A nanobody against the DNA repair protein RecO

The target is RecO, a DNA repair protein from Bacillota, and the sequence used here may represent a single domain of it.

Target sequence: MAELEFKRPYIEVTAMVIGVQPIGEYDRRVVLLTRERGKISAFARGARRPNSQLVAATDLFVFGTFRLYAGRDSYTLVEASVQNYFPWFRTHIEASLEGQYFCEVLEYCTRENNDEAQLLLLLYQTLRALESEKFPSRLVRSVFELKTVVIEGEMREPNPQKYLPAVMAALHHIERSKIAKLYSFSLDEPAQKELAELAGRCMEFAFERHTFRSLEILEVMEV

Starting nanobody: QVQLQESGGGLVQPGGSLRLSCSASGSISGFFLLGWYRQALGKQRELVANIIGDDRKNYIDSVKGRFTISRDNAKNMVYLQMNSLKPEDTAVYFCNALEVLLTAGDEFPEYWGQGTQVTVSS

Structure prediction before any mutation:
């Protein structure tokens, strides 16, 4: 009698780690923002053991291809092929706080089984913009916030008479640009401040005044 | 787990000076934020000054030029030198420290002292 061969339900996703929670002494739960399956949560067995291949692969910001078991109610991480560890952020704590804020925003507004490929690309390019050091961190934050609101379909056009012409031009660039060309302009400090105020109001409206922990810390730094 | 203890408060006349000290029970060299807050009677606690990372210092407008925050990592101390004191500086002053632990599940451990009273009486 021939033995039936059953394939296990593996999936492969292109994703970034946007959340990490230690579980017990040796394990992690990670939140993946994926191109293929939206936001998913996965259990990473042994990810905190010294000799595990999953130790470095489950850190915040890690981008690559993840192989998962698709269980009834949860995913289990089996293997990762990392394309970018984003190691620069480990030695740049202020930039890491910005990156963590972006992860908190996207964890809040993304869903499983939704097409989140644009938000994944936005996050990747935003981390690259911070890493490049070509743009002030306040500008990167404002652009990310506004583009997220645009992608979510929650952008409401402000009164153009309340803002500098450069700020309105920046907003229209953000609304129209492909993500790959998003980070391609500069503003002077008064315009950066106005854009930041605009972005903050748009975020409050779009996300019902949700409180983001990393933003609270960033705001304390800006006395 | 780090414990913070303030000292150096007291009663002073307007125009006087005080130096507040904050002693930590462990190393402060890894803290991302070190700061001083104050709370006047019947008011909310407000930031006064902080140190971000190793050396960036911020002050609220009402104390700029009068107060100086500093740290001594070898002694695990944070200081607030307060000059040209005014009656509106009267408050309980609290030492604060915050860590950023990105590899430990994005924890932000925060520590507070018990407070020290500063009274500027005319």
């Amino acid at each position: 009698m021939a033995e039936l061969e059953f394939k296990r339900p593996y999936i492969e996703v292109t994703a970034m780690v946007i959340g990490v929670q230690p579980i017990g002494e040796y394990d992690r739960r990670v939140v993946l923002l994926t191109r293929e399956r939206g936001k998913i949560s996965a259990f990473a067995r042994g990810a905190r053991r010294p000799n595990s291949q999953l130790v470095a692969a489950t850190d915040l910001f890690v981008f690559g291809t993840f192989r998962l078991y698709a269980g009834r109610d949860s995913y289990t991480l089996v293997e990762a092929s990392v394309q970018n560890y984003f190691p620069w952020f480990r030695t740049h704590i202020e930039a890491s706080l910005e990156g963590q804020y972006f992860c908190e925003v996207l964890e809040y507004c993304t869903r499983e089984n939704n097409d989140e490929a644009q938000l994944l690309l936005l996050l990747y390019q935003t981390l690259r913009a911070l890493e490049s050091e070509k743009f002030p961190s306040r500008l990167v934050r404002s652009v990310f916030e506004l583009k997220t609101v645009v992608i979510e379909g929650e952008m409401r056009e402000p009164n153009p008479q309340k803002y500098l012409p450069a700020v309105m031009a920046a907003l229209h660039h953000i609304e129209r640009s492909k993500i790959a060309k998003l980070y391609s302009f500069s503003l002077d400090e008064p315009a950066q401040k106005e854009l930041a105020e605009l972005a903050g109001r748009c975020m409050e409206f779009a996300f019902e005044r949700h409180t983001f922990r990393s933003l609270e810390i960033l705001e304390v730094m800006e006395v | 787990q780090v414990q913070l203890q303030e000292s150096g408060g007291g009663l002073v006349q307007p125009g006087g000076s005080l130096r507040l000290s904050c002693s930590a029970s462990g190393s402060i060299s890894g803290f991302f934020l070190l700061g001083w807050y104050r709370q006047a009677l019947g008011k909310q606690r407000e930031l006064v000054a902080n140190i971000i990372g190793d050396d960036r210092k911020n002050y609220i407008d009402s104390v700029k030029g009068r107060f100086t925050i500093s740290r001594d990592n070898a002694k695990n101390m944070v200081y607030l030198q307060m000059n040209s004191l005014k009656p509106e500086d009267t408050a309980v002053y609290f030492c604060n420290a915050l860590e950023v632990l990105l590899t430990a599940g994005d924890e932000f451990p925060e520590y507070w002292g018990q407070g020290t009273q500063v009274t500027v009486s005319s």

The site is largely helical. Target residues Ile93, Leu97, Ile217, Val220 and Met221 provide a nonpolar surface, with polar residues such as Glu94, Gln100 and Arg213 alongside. Numbering runs sequentially along each chain and follows no antibody scheme. All structures and binding effects described here are computed rather than measured.

In the starting nanobody, Phe32 of CDR1 and Leu98, Val100 and Phe108 of CDR3 cover much of the nonpolar surface. CDR2 supplies hydrogen bonds and a salt bridge, and framework Leu47 rests against target Val223. Each variant is built on the running best and compared with it.

The Leu33Phe variant, altered in CDR1, is predicted to bind less tightly than the starting design. The leucine only grazes target Ile217, Val220 and Met221, and with phenylalanine the nanobody has no reliable modelled placement. Light contact need not mean spare room, and a rigid ring may be too bulky here.

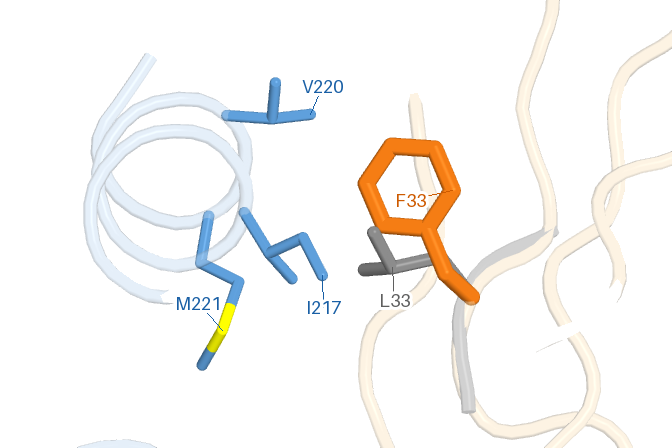
Leu33Phe is laid onto the earlier pose near target Ile217, Val220 and Met221, with the old side chain gray, the new one orange and target residues blue. Throughout, dashed lines are the polar contacts of just the one model drawn; some don't hold up in repeat predictions, and the text doesn't count them.

For Asn50Asp with Arg56Glu, both in CDR2, the predicted effect on binding is unfavorable. Binder Asn50 hydrogen-bonds to the backbone of target Val220, and binder Arg56 forms a salt bridge with target Glu94. The variant cannot be placed with confidence. Aspartate lacks the donor group of asparagine, and glutamate would face a like charge, so either replacement could be responsible.

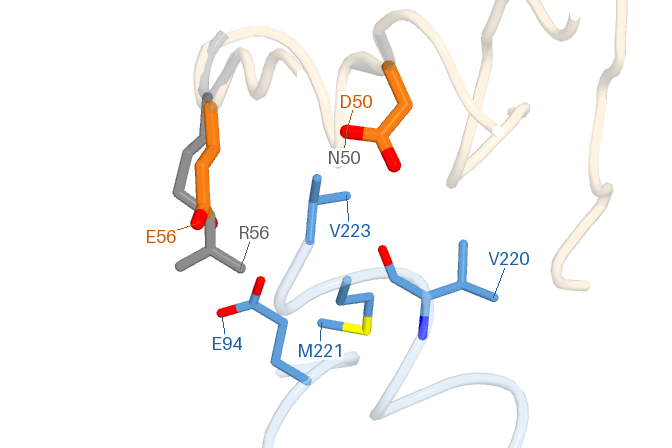
Arg56Glu and Asn50Asp are laid onto the earlier pose beside target Glu94, Val220, Met221 and Val223.

Ile52Arg in CDR2 and Leu102Arg in CDR3 come together, and the computed verdict is a loss. The isoleucine lies against target Met221, while the leucine brushes target Ser96. With both arginines, no dependable pose emerges. Bringing charges to a partly nonpolar surface is plausibly costly, though the two effects cannot be separated.

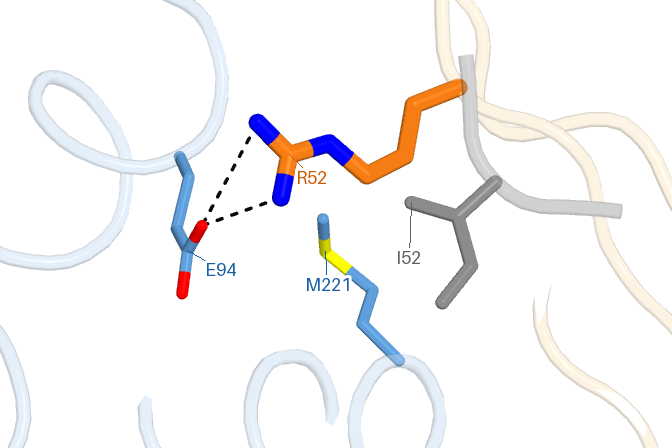
Ile52Arg is shown with target Glu94 and Met221.

With Ala104Glu and Phe108Tyr, both in CDR3, the predicted binding outlook is negative. The alanine has no steady partner, whereas the phenylalanine contacts target Leu97, Gln100, Arg213 and Ile217. The variant's pose is too uncertain to show what the added charge or hydroxyl does, so neither can be blamed individually. The starting design remains the running best.

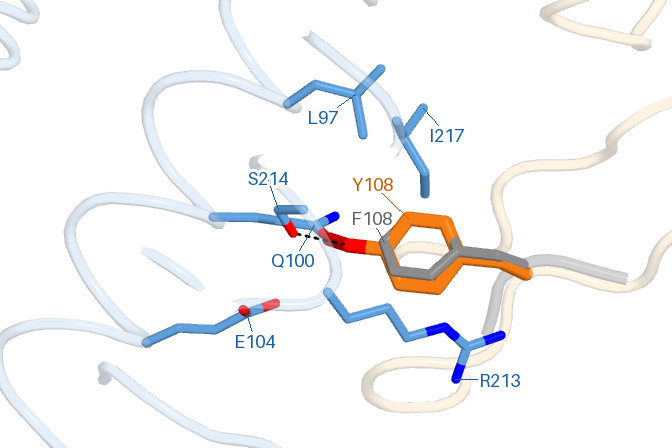
Phe108Tyr is shown among target Leu97, Gln100, Arg213, Ser214 and Ile217.

The variant combining Ile52Leu in CDR2 with Ala104Gly in CDR3 is expected to bind more tightly than the running best. Binder Leu52 touches target Met221 more lightly than isoleucine does and just reaches target Glu94. Binder Gly104 makes a backbone-to-backbone hydrogen bond with target Leu60, where alanine has no lasting contact. Binder Leu33 and Leu102 also settle against target Met221 and Ile93, respectively. Glycine's flexibility may let the main chains meet, although its contribution is not isolated. Both replacements are carried forward.

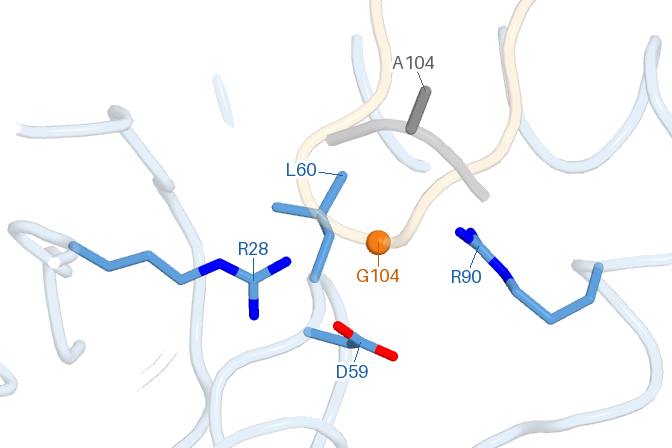
Ala104Gly is shown near target Arg28, Asp59, Leu60 and Arg90, with the old binder laid onto the new pose.

Glu110Thr in CDR3 is evaluated next, and the computed call is unfavorable. Neither side chain holds a steady contact with the target, yet the pose shifts. Binder Phe32 leaves target Ile93, Glu94 and Leu97, while binder Phe31 meets target Arg90 and Ile93 and binder Val100 meets target Leu97. Displacing Phe32 may be the cost, but the local contacts do not explain the movement.

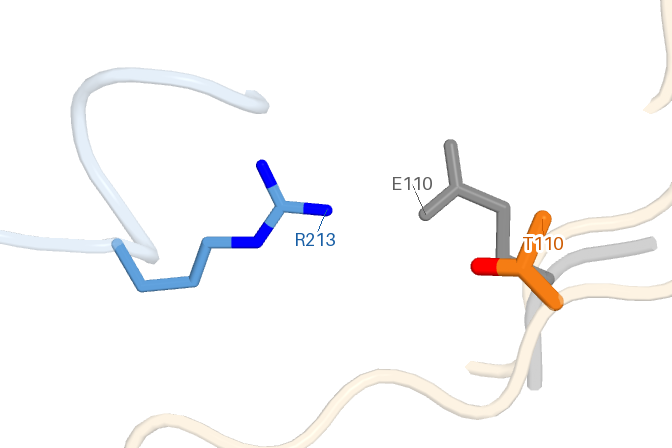
Glu110Thr is shown with target Arg213.

For Phe108Arg in CDR3, the predicted verdict is a large loss. In the running best, the ring lies against target Leu97, Gln100 and Ile217, and the residue's backbone hydrogen-bonds to target Arg213. The arginine variant yields no trustworthy pose. It probably sacrifices aromatic packing while bringing a positive charge close to that of target Arg213.

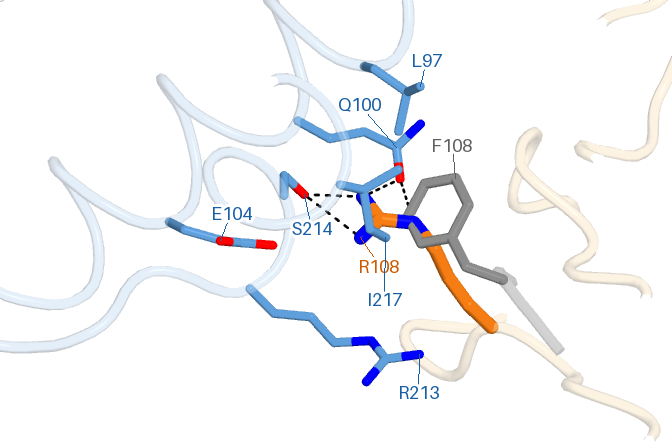
Phe108Arg is shown among target Leu97, Gln100, Glu104, Arg213 and Ile217.

Val100Thr with Thr103Asp, both in CDR3, has a strongly negative modelled outlook. The valine rests on target Ile93, and the original threonine skims target Arg28, Asp59 and Arg90. The new contacts cannot be assigned reliably. A hydroxyl against a nonpolar side chain could be costly, as could a carboxylate near target Asp59, and the pair leaves the question open.

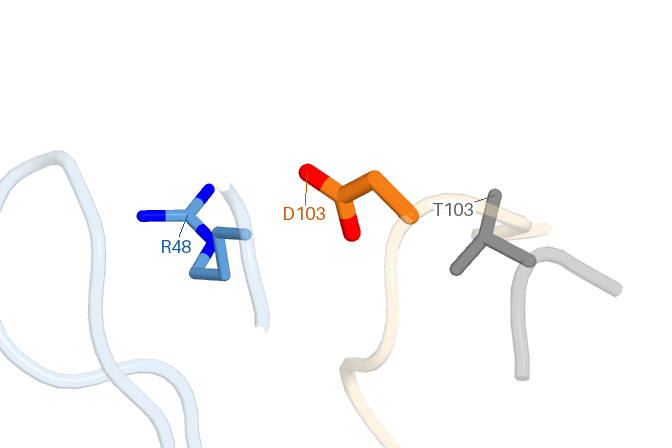
Thr103Asp is shown with target Arg48.

The Asp106Asn variant, altered in CDR3, is predicted to bind more tightly than the running best. Aspartate makes only glancing contact with target Leu60, Arg90 and Gln100. Asparagine hydrogen-bonds to both the backbone and the side chain of target Ser96 and lies against target Gln100. The amide keeps nearly the same shape while adding a donor and removing a charge, which probably lets it sit closer. Elsewhere, binder Val100 gains contact with target Leu97, and binder Glu110 forms a salt bridge with target Arg213. The replacement is kept.

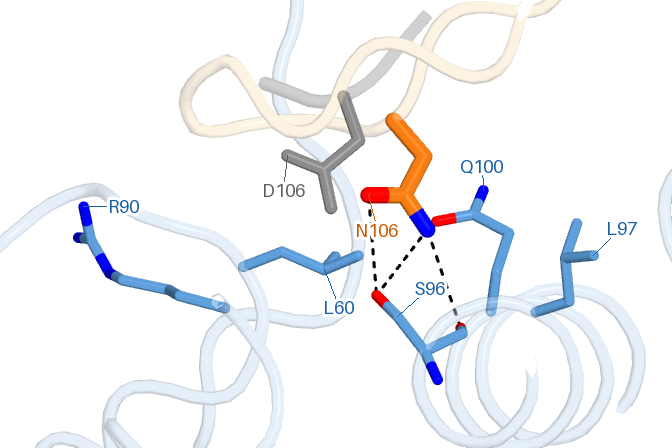
Asp106Asn is shown with target Leu60, Arg90, Ser96, Leu97 and Gln100.

Gly104Ile and Phe108Ile are evaluated together in CDR3, and the prediction is unfavorable. Binder Ile104 contacts target Arg28 and Asp59 but lacks glycine's backbone bond to target Leu60. Binder Ile108 retains only target Ile217, giving up Leu97, Gln100 and Arg213. Binder Asn106 also loses its packing against target Gln100, although the backbone of binder Gly105 gains a bond to target Asp59. The new contacts apparently do not repay those surrendered.

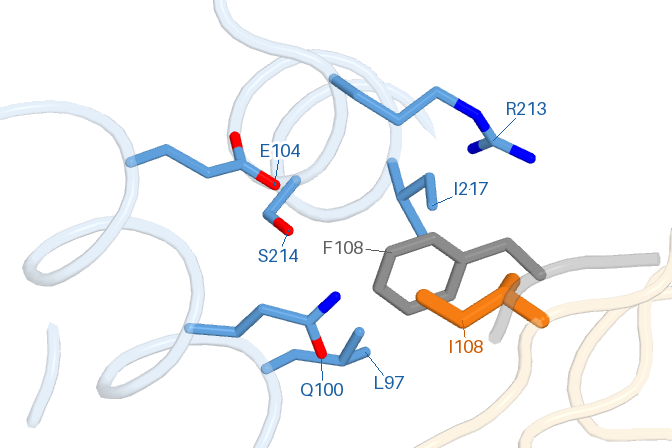
Phe108Ile is shown among target Leu97, Gln100, Arg213 and Ile217.

For Phe108Tyr on its own, the computed verdict is a gain. The ring stays against target Leu97, Arg213 and Ile217, and the residue now touches and hydrogen-bonds to target Ser214. Its packing against target Gln100 lapses, as does that of binder Val100 against target Leu97. Tyrosine seems to suit a nonpolar patch with a polar rim, and it joins the running best. Its earlier loss alongside Ala104Glu may therefore reflect the glutamate or the different surrounding sequence.

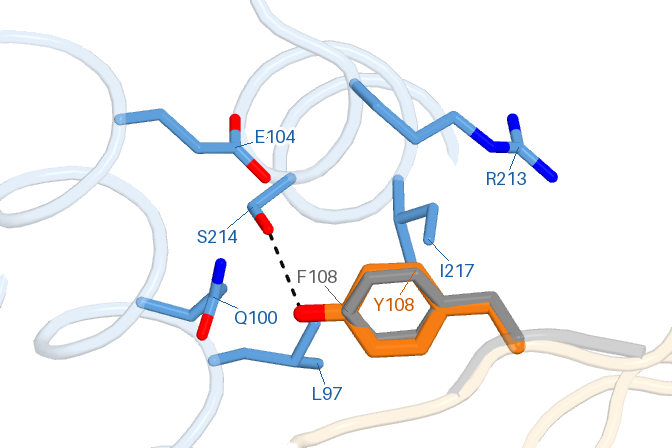
Phe108Tyr is shown with target Leu97, Gln100, Arg213, Ser214 and Ile217.

The predicted outlook for Gly105Thr in CDR3 is strongly negative. Glycine lightly touches target Val20 and Leu60, and threonine just as lightly touches target Val20 and Gln21. Its binder neighbors change more: Thr103, Gly104 and Asn106 lose their hydrogen bonds to target Arg28, Leu60 and the Ser96 backbone, respectively. A branched side chain probably disturbs the loop shape that aligns these bonds. New contacts from binder Tyr108 to target Gln100 and from binder Leu33 to target Met221 do not compensate.

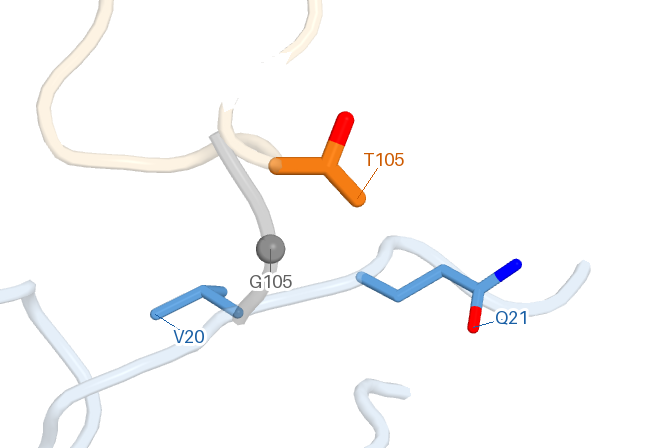
Gly105Thr is shown near target Val20 and Gln21, with the old binder laid onto the new pose.

The variant with Phe32Tyr and Leu33Ile, both in CDR1, is expected to bind about as well as the running best. Phenylalanine spans target Ile93, Glu94, Leu97 and Met221, but tyrosine merely brushes Ile93. Isoleucine meets target Met221 more fully than leucine does. The pose shifts, bringing binder Phe31 against target Arg90, Thr91 and His92 and breaking hydrogen bonds made by binder Asn50 and Thr103. It also separates binder Asp54 from the like charge of target Glu94. Gains and losses appear to cancel, and the pair is not adopted.

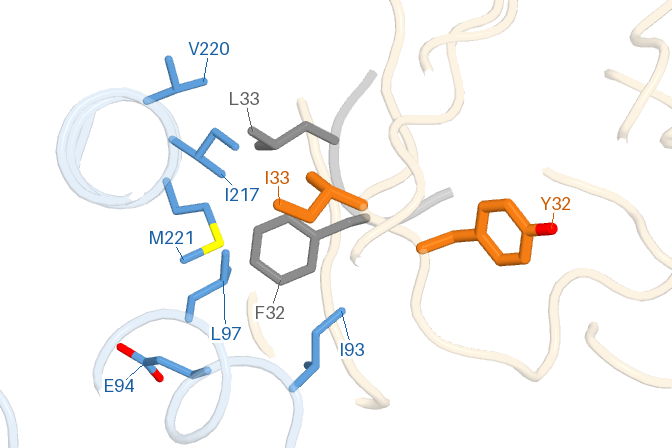
Phe32Tyr and Leu33Ile are shown with target Ile93, Glu94, Leu97, Ile217, Val220 and Met221.

When Phe32Tyr is evaluated alone, the computed call is unfavorable. Tyrosine keeps contact with target Ile93, Glu94 and Met221 and adds a hydrogen bond to Glu94, but it loses target Leu97. Among other rearrangements, binder Tyr108 loses its packing against target Arg213 and its bond to target Ser214. Accommodating a hydroxyl here may thus unsettle contacts elsewhere. The comparison also suggests that Leu33Ile offsets this cost in the preceding pair.

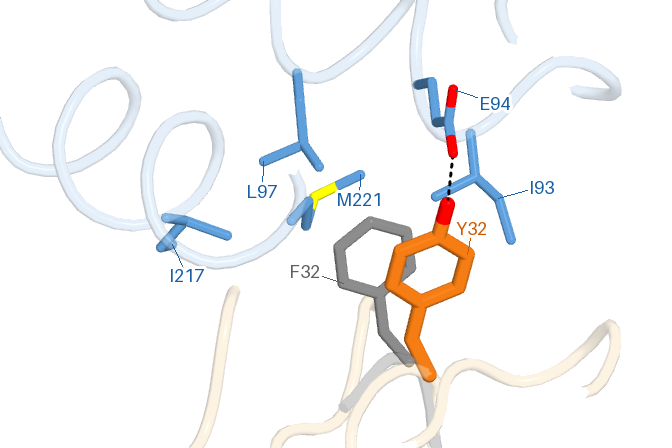
Phe32Tyr is shown with target Ile93, Glu94, Leu97, Ile217 and Met221.

For Lys57Thr in CDR2, the predicted verdict is a loss. Neither residue has a stable target contact, but the nanobody moves. Binder Phe32 comes away from target Ile93, Glu94 and Leu97, while binder Phe31 meets target Arg90, Thr91 and Ile93. The exchange resembles that seen with Glu110Thr, and again its cause is not evident from the contacts.

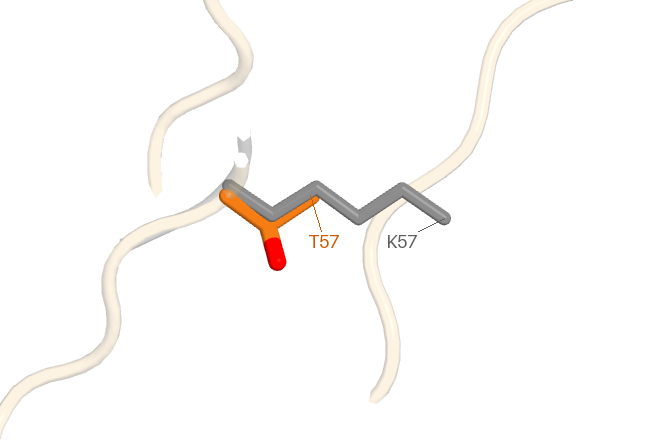
Lys57Thr is shown with the old binder laid onto the new pose and no target residue near enough to draw.

Asn58His in CDR2 has a negative modelled outlook. Histidine preserves asparagine's hydrogen bond to the backbone of target Met221 and adds packing against target Met221 and Val223. Binder Leu33 also closes on target Met221. These added contacts do not account for the result, and asparagine stays.

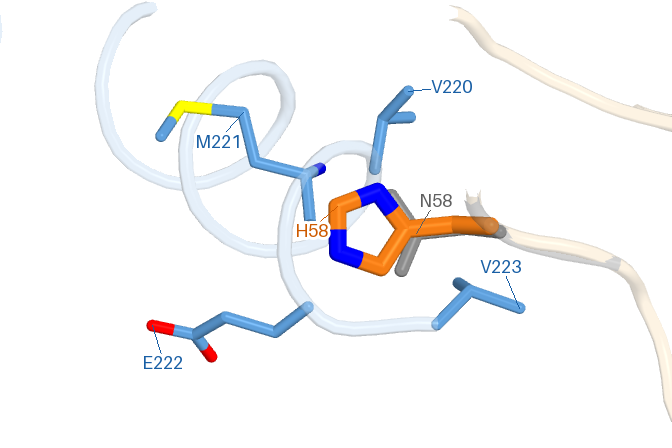
Asn58His is shown with target Val220, Met221, Glu222 and Val223.

The best design overall carries Ile52Leu, Ala104Gly, Asp106Asn and Phe108Tyr. It is predicted to bind far better than the starting nanobody, and its interface is modelled with confidence.

Final nanobody: QVQLQESGGGLVQPGGSLRLSCSASGSISGFFLLGWYRQALGKQRELVANILGDDRKNYIDSVKGRFTISRDNAKNMVYLQMNSLKPEDTAVYFCNALEVLLTGGNEYPEYWGQGTQVTVSS

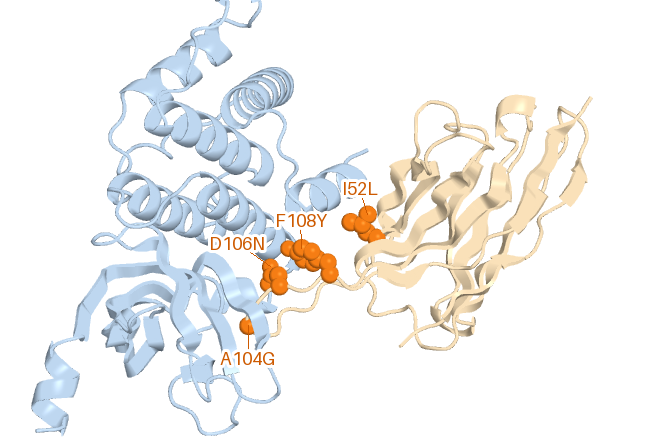
The final complex is shown with the target pale blue, the binder pale orange and the side chains that differ from the start as orange spheres.

Against RecO, the predictions favor a nonpolar core built around two aromatic binder residues. Phenylalanine at 32 covers target Ile93, Glu94, Leu97 and Met221, while tyrosine at 108 covers target Leu97 and Ile217 and bonds to Ser214. Binder Leu47, Leu52, Leu98, Val100 and Leu102 complete the packing with aliphatic side chains.

Around this core, they favor neutral amides at binder positions 50, 58 and 106, which bond to the target backbone at Val220, Met221 and Ser96, respectively. Binder Arg56 and Glu110 supply charges opposite to target Glu94 and Arg213. Glycines at binder positions 104 and 105 appear to let the CDR3 backbone reach target Arg28 and Leu60.

The predictions argue against a ring at binder position 33, arginine at 108, histidine at 58 and bulk in the glycine pair. Less certainly, because those replacements come in pairs, they discourage acids at 50, 56 and 103 and polar or charged groups at the aliphatic positions. They also favor retaining binder Lys57, since even a residue with no steady contact can influence where the nanobody sits.